Redesigning a minibinder for a Streptomyces SH3 domain-containing protein

The target is an SH3 domain-containing protein from Streptomyces: MRGLRPALIGAGIAGALMAAASTAPAQAVSSPAAATHVSPARALLWIPSTGGWIKTCKESTCSKVVYAANRDQLWGIRYENNRFGNRWYQVVTVAGDRGWIWCGNTEAPCHD

The starting design is a 71-residue minibinder: MSEAEIDAVVEAMRRRAESEFSPEDLEELLREARESLRSGPASLTESEQDNFIRAFIEAFREEKALERAAQ

Predicted structure:
Amino acid sequence: MRGLRPALIGAGIAGALMAAASTAPAQAVSSPAAATHVSPARALLWIPSTGGWIKTCKESTCSKVVYAANRDQLWGIRYENNRFGNRWYQVVTVAGDRGWIWCGNTEAPCHD
Amino acid sequence: MSEAEIDAVVEAMRRRAESEFSPEDLEELLREARESLRSGPASLTESEQDNFIRAFIEAFREEKALERAAQ
């Protein structure tokens, strides 16, 4: 199933070359291969909300964008785990709002 | 959505995206959009259709840019 794509962590890198005599570049730069192989498309899969805030980032403490009421239908773009391993879906509402919603506030899977 | 409505939205998306993507990528975009619309709500207003088209193209563009950056 094509499904929603995992979001790539650490978008491409600029050539921030630290001196070879010092430490390797930050690990956040080196993980593009571990993030994903490229999936062919970003299907906007239909994700029903069970009630929860769409937020500006992937943590419960992030700023609120808009509340997605129970049964609201969301266009899922991709998903990522936050630093605690919790899956969040990047979504767009039919009104055009974009943000992140925790998988537990949706009918979409929290794991594969 | 009916197949006729889906076809209309997909054709509108084609016209907005055809100059930006290769033929292969464009067909991939449109195939995925069609699948999404089939699983989506029973109807969308014109404004909601425009939001869908814009969001889908934007997401696809972002993914292609990330692919290029990773190469």

Every structure and effect on binding here is a prediction model's judgment, not a measurement.

Trial 1. What does p.Glu62Met do in the binder's third helix?

Result: The modelled interaction gets weaker. Glu62 forms salt bridges with target Arg78 and Arg98, and the mutant cannot be placed reliably on the target. Neutral methionine cannot pair with those positive charges, which probably explains the loss.

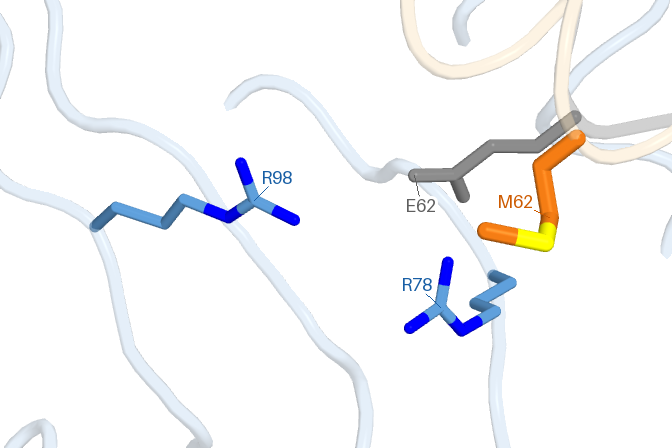
The p.Glu62Met site, with the old side chain gray, the new one orange, and target Arg78 and Arg98 blue. In every panel, a dashed line is a polar contact in that particular model; a bond that most other predictions lack is treated as absent in the text.

Trial 2. How does p.Ala55Leu, also in helix 3, fare?

Result: It weakens the modelled interaction. Ala55 rests against target Val92. Leucine may be too bulky for that space, though the mutant's placement is too uncertain to confirm crowding.

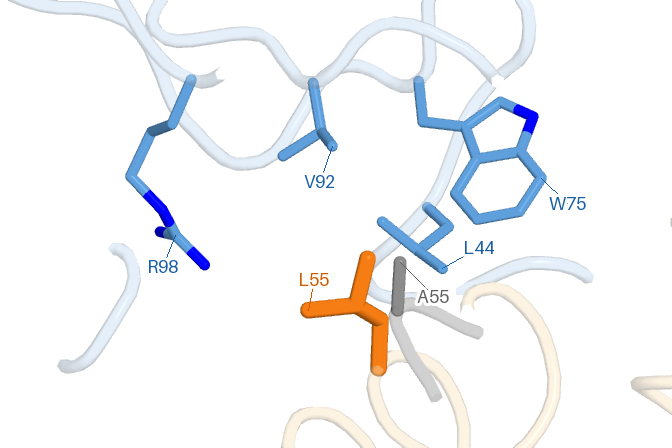
The p.Ala55Leu site with target Leu44, Trp75, Val92 and Arg98.

Trial 3. What happens when helix 3 takes p.Glu48Arg, p.Phe56Lys and p.Glu67Leu together?

Result: The modelled interaction becomes much weaker. In the starting design, Glu48 meets target Val94, Phe56 meets target Arg42 and Leu44, and Glu67 meets target Val38. No dependable arrangement emerges for the mutant. A lysine beside target Arg42 could be repelled, but no single mutation can be blamed.

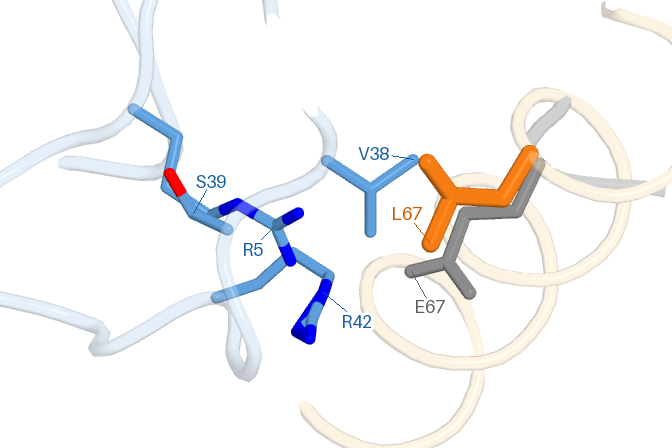
The p.Glu67Leu site, overlaid on the earlier pose, with target Arg5, Val38, Ser39 and Arg42.

Trial 4. What about p.Glu48Met alone?

Result: A weaker modelled interaction follows. Hydrophobic methionine might seem a natural replacement beside target Val94, yet the prediction settles on no clear binding position, leaving the cause open.

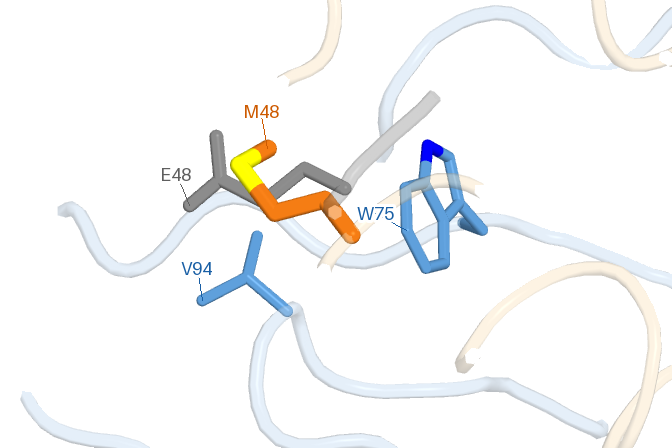
The p.Glu48Met site with target Trp75 and Val94.

Trial 5. How does p.Glu48Asp, which keeps the charge, compare?

Result: The modelled interaction weakens sharply, and the starting design remains the incumbent, the best so far. The mutant's docking is uncertain, but aspartate is one carbon shorter and may not reach target Val94. Together with methionine, it suggests that both length and polarity matter here.

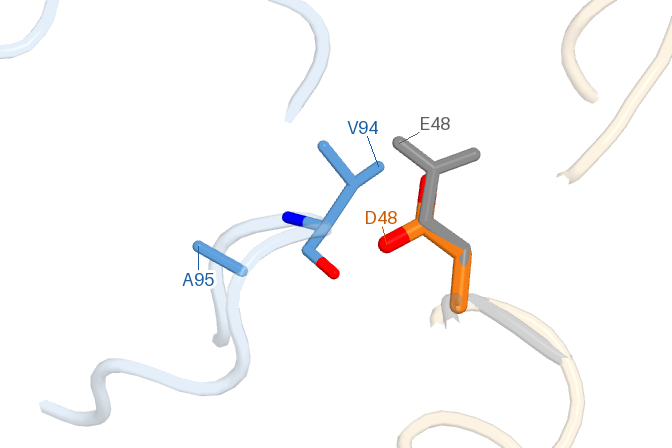
The p.Glu48Asp site, overlaid on the earlier pose, with target Val94 and Ala95.

Trial 6. What comes of p.Ala59Val in helix 3?

Result: The modelled interaction gets much stronger, and this design becomes the incumbent. Ala59 touches target Ile77, while Val59 reaches both Ile77 and Trp75. Its added methyl groups plausibly fill space over this hydrophobic patch on the target's strands. Binder Ala55 and Phe56 also gain contact with target Trp75, and binder Phe52 with target Trp46, although binder Glu63 leaves target Arg42.

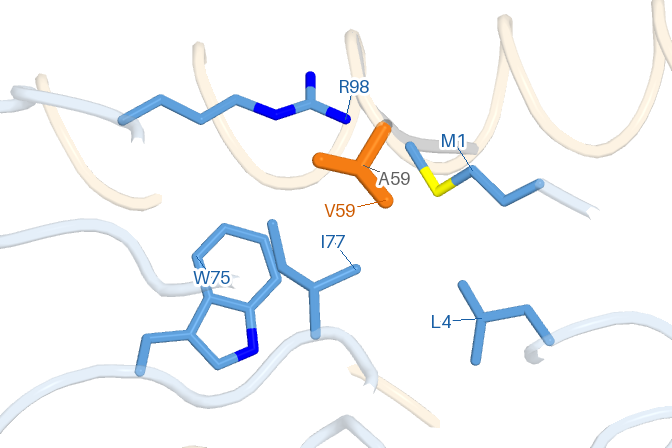
The p.Ala59Val site, old binder overlaid on the new pose, with target Trp75, Ile77 and Arg98.

Trial 7. What do p.Ser19Ala, p.Glu32Asn and p.Leu66Ala, one in each helix, do together?

Result: They strengthen the modelled interaction, and all three are carried forward. In the previous incumbent, none of these positions holds a consistent target contact. Asn32 now hydrogen bonds to the backbone of target Ala41 and lies against Arg42, while both alanines stay unengaged. That makes the new amide a plausible contributor, though it is not tested alone.

The binder also shifts. Its Leu37 and Pro41 reach target Trp75 as its Ala55 loses that contact, and target Trp46 loses a backbone hydrogen bond with binder Ser36 and packing with binder Phe52.

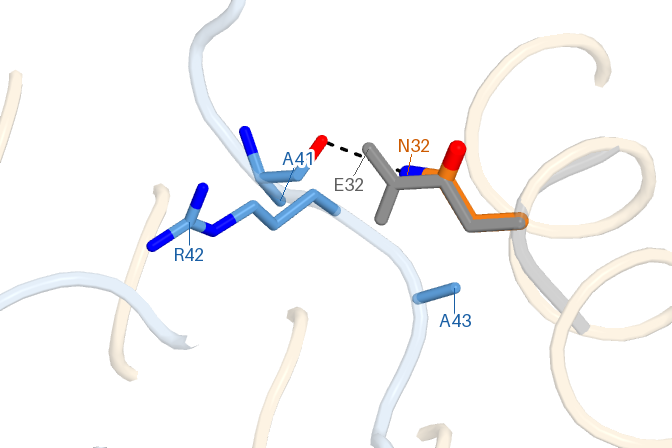
The p.Glu32Asn site, old binder overlaid on the new pose, with target Ala41, Arg42 and Ala43.

Trial 8. How do p.Glu63Gln, p.Lys64Arg and p.Ala69Pro, toward the end of helix 3, play out?

Result: The modelled interaction is much weaker. Glu63 contacts target Ala41 and forms a salt bridge with Arg78, whereas Gln63 only grazes target Ser39 and Arg42. Position 64 stays unengaged, and position 69 loses a faint contact with target Ile13. Binder Leu37 leaves target Trp75, while binder Pro41 gains target Gln73. Both the lost charge and proline's tendency to break helices could contribute.

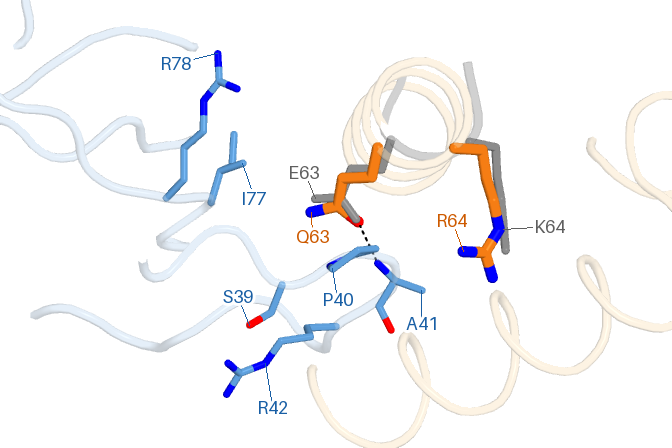
The p.Glu63Gln and p.Lys64Arg sites with target Ser39, Ala41, Arg42 and Arg78.

Trial 9. What is the effect of p.Glu28Met in helix 2?

Result: The modelled interaction is essentially unchanged, so the incumbent stays. Methionine settles against target Ala41, which Glu28 only brushes, but binder Glu63 loses its contact with that same residue. The gain and loss may cancel.

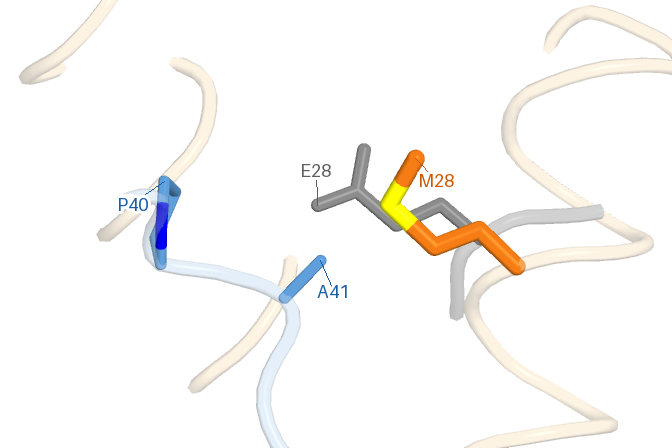
The p.Glu28Met site with target Pro40 and Ala41.

Trial 10. What if p.Glu28Tyr and p.Asn32Gly in helix 2 join p.Glu62Arg in helix 3?

Result: The modelled interaction gets far weaker, with no trustworthy binding geometry. Glu28 has little contact to lose, but glycine removes the amide that bonds to target Ala41 and may loosen the helix. Arg62 puts a positive charge where glutamate paired with target Arg98. Their separate costs are unknown.

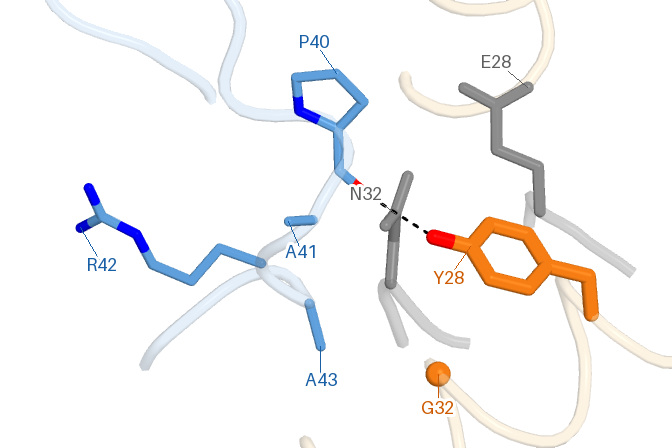
The p.Glu28Tyr and p.Asn32Gly sites with target Pro40, Ala41, Arg42 and Ala43.

Trial 11. What does p.Glu63Ile do by itself in helix 3?

Result: It greatly weakens the modelled interaction. Isoleucine keeps neither the salt bridge to target Arg78 nor the contact with target Ala41. The binder moves, pulling its Leu37 off target Trp75 and its Phe60 off target Ala41. The charge pair appears to help anchor the wider interface.

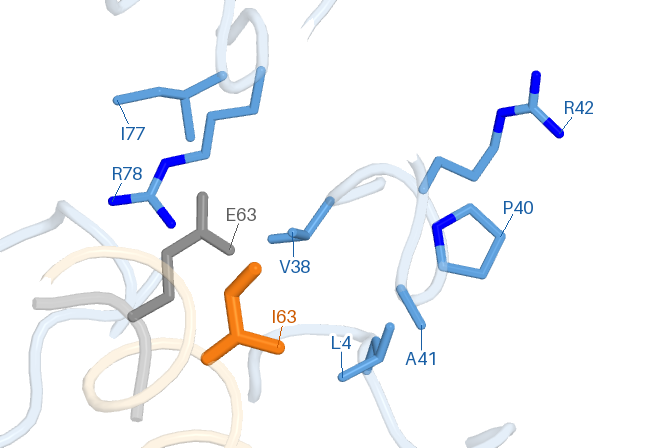
The p.Glu63Ile site with target Pro40, Ala41, Arg42 and Arg78.

Trial 12. And p.Lys64Phe, one position along?

Result: The modelled interaction weakens. Neither side chain engages the target consistently, and binder Phe60 even gains contact with target Arg42, so the contacts do not explain the decline.

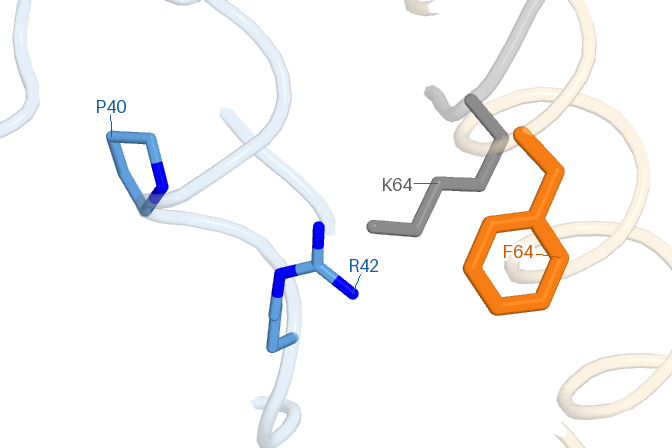
The p.Lys64Phe site with target Pro40 and Arg42.

Trial 13. How does p.Phe56Met, in the middle of helix 3, fare?

Result: The modelled interaction gets stronger, and Met56 joins the incumbent. Both side chains lie against target Leu44. Flexible methionine may fit that hydrophobic loop residue more comfortably than a rigid ring, although the contacts show no difference.

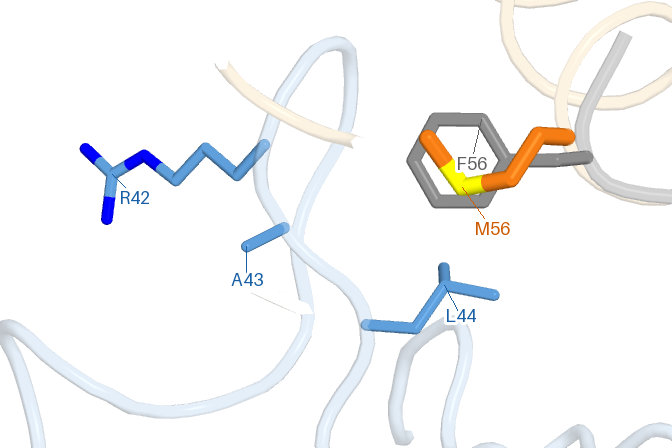
The p.Phe56Met site with target Arg42, Ala43 and Leu44.

Trial 14. What follows from p.Glu28Ser in helix 2 with p.Glu58Asp and p.Glu62Ser in helix 3?

Result: The modelled interaction is far weaker. Ser28 loses a marginal contact with target Ala41, Asp58 skims target Arg98 as glutamate did, and Ser62 gives up the salt bridge to that arginine. The binder shifts, its Ser36 settling against target Leu44 and its Leu37 leaving target Trp75. The lost bridge is a likely contributor, in line with trial 1.

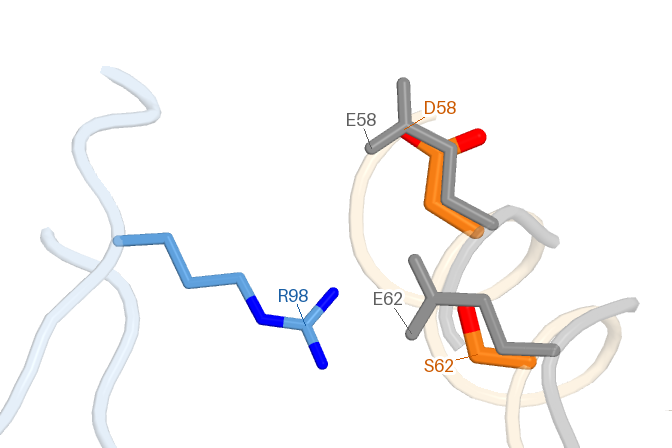
The p.Glu62Ser and p.Glu58Asp sites with target Arg98.

Trial 15. What does p.Glu58Ile do alone?

Result: The modelled interaction weakens greatly. A glancing contact with target Arg98 becomes one with Gly96, and the binder repositions. Its Leu37 leaves target Trp75, its Glu48 leaves target Val94, and its Asn51 trades a hydrogen bond to the backbone of target Ala95 for packing against Val94. Glu58 may help orient the helix despite making little direct contact.

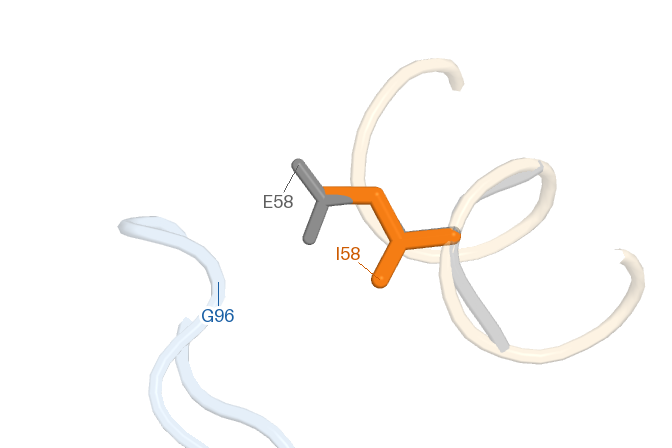
The p.Glu58Ile site, old binder overlaid on the new pose, with target Gly96.

Trial 16. How does helix 3 respond to p.Ala55Val, p.Met56Glu and p.Glu58Leu?

Result: A much weaker modelled interaction emerges. Val55 keeps target Val92 and adds Leu44, Glu56 still meets target Leu44, and Leu58 stays at the fringe of target Arg98. The binder shifts, with the same changes at its Leu37, Glu48 and Asn51 as in trial 15. That hints at position 58, though extra bulk at 55 or a charge against leucine could also hurt.

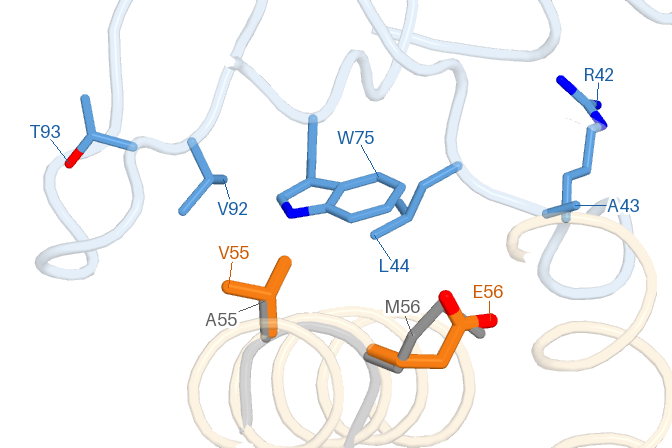
The p.Ala55Val and p.Met56Glu sites, old binder overlaid on the new pose, with target Leu44, Trp75 and Val92.

Trial 17. What happens with p.Glu35Val in helix 2?

Result: The modelled interaction holds about level, and the mutation is not kept. Either side chain rests on target Ala43, suggesting that the charge is dispensable. Binder Leu37 and Phe60 lose target Trp75 and Ala41, respectively, so those losses alone need not be costly.

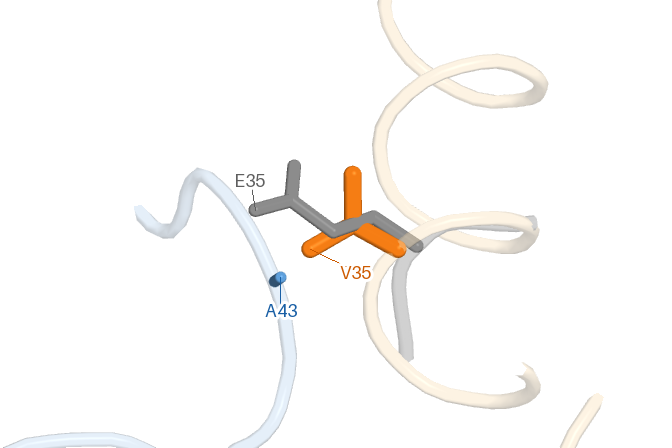
The p.Glu35Val site with target Ala43.

Trial 18. What about p.Gly40Ile, in the loop before helix 3, together with p.Glu62Asn and p.Glu63Lys?

Result: The modelled interaction becomes much weaker, and the mutant has no reliable placement. Gly40 only brushes target Trp46, but Glu62 and Glu63 pair with target Arg98 and Arg78. Neutralizing one acid and reversing the other's charge probably removes both attractions, and isoleucine may also strain the loop.

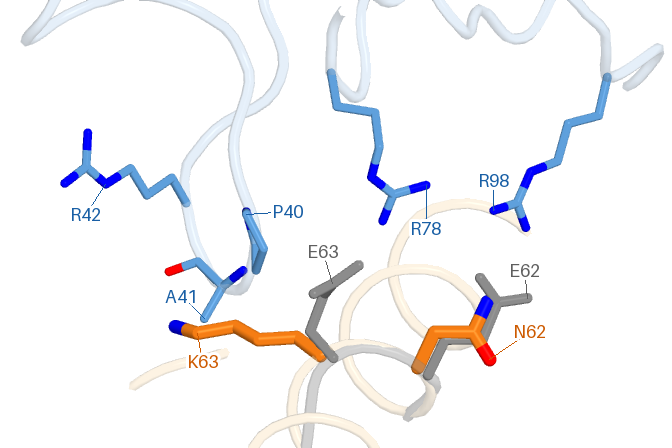
The p.Glu63Lys and p.Glu62Asn sites, overlaid on the earlier pose, with target Pro40, Arg78 and Arg98.

The best design overall comes from trial 13 and carries p.Ser19Ala, p.Glu32Asn, p.Phe56Met, p.Ala59Val and p.Leu66Ala. Its modelled interaction is much stronger than the starting design's, and its interface is predicted with confidence.

Its sequence is: MSEAEIDAVVEAMRRRAEAEFSPEDLEELLRNARESLRSGPASLTESEQDNFIRAMIEVFREEKAAERAAQ

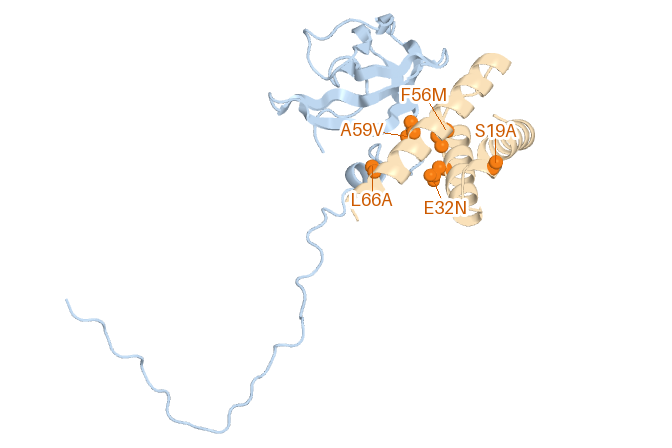
The final complex, with the target pale blue, the binder pale orange and side chains that differ from the start as orange spheres.

The predictions favor a binder with a closely fitted hydrophobic face on helix 3: aromatic Phe52 on target Trp75, small Ala55 on target Val92, flexible Met56 on target Leu44 and branched Val59 on target Ile77. Binder Leu37 and Pro41 add cover for target Trp75, with the proline also meeting target Trp46.

Around that face, they favor small polar side chains that hydrogen bond to the backbone of the target's loops: Asn32 to target Ala41, Ser36 to target Leu44, and Asn51 to target Val94 and Ala95. They also favor glutamates at binder positions 62 and 63, paired with target Arg98 and Arg78, and at 48 and 58, where the reason is less clear. Positions 28 and 35 appear more tolerant. The changes predicted to cost binding, and so to avoid, are replacing those four glutamates, enlarging Ala55, putting phenylalanine at 64 and, judging only from combined mutations, placing a charge at 56.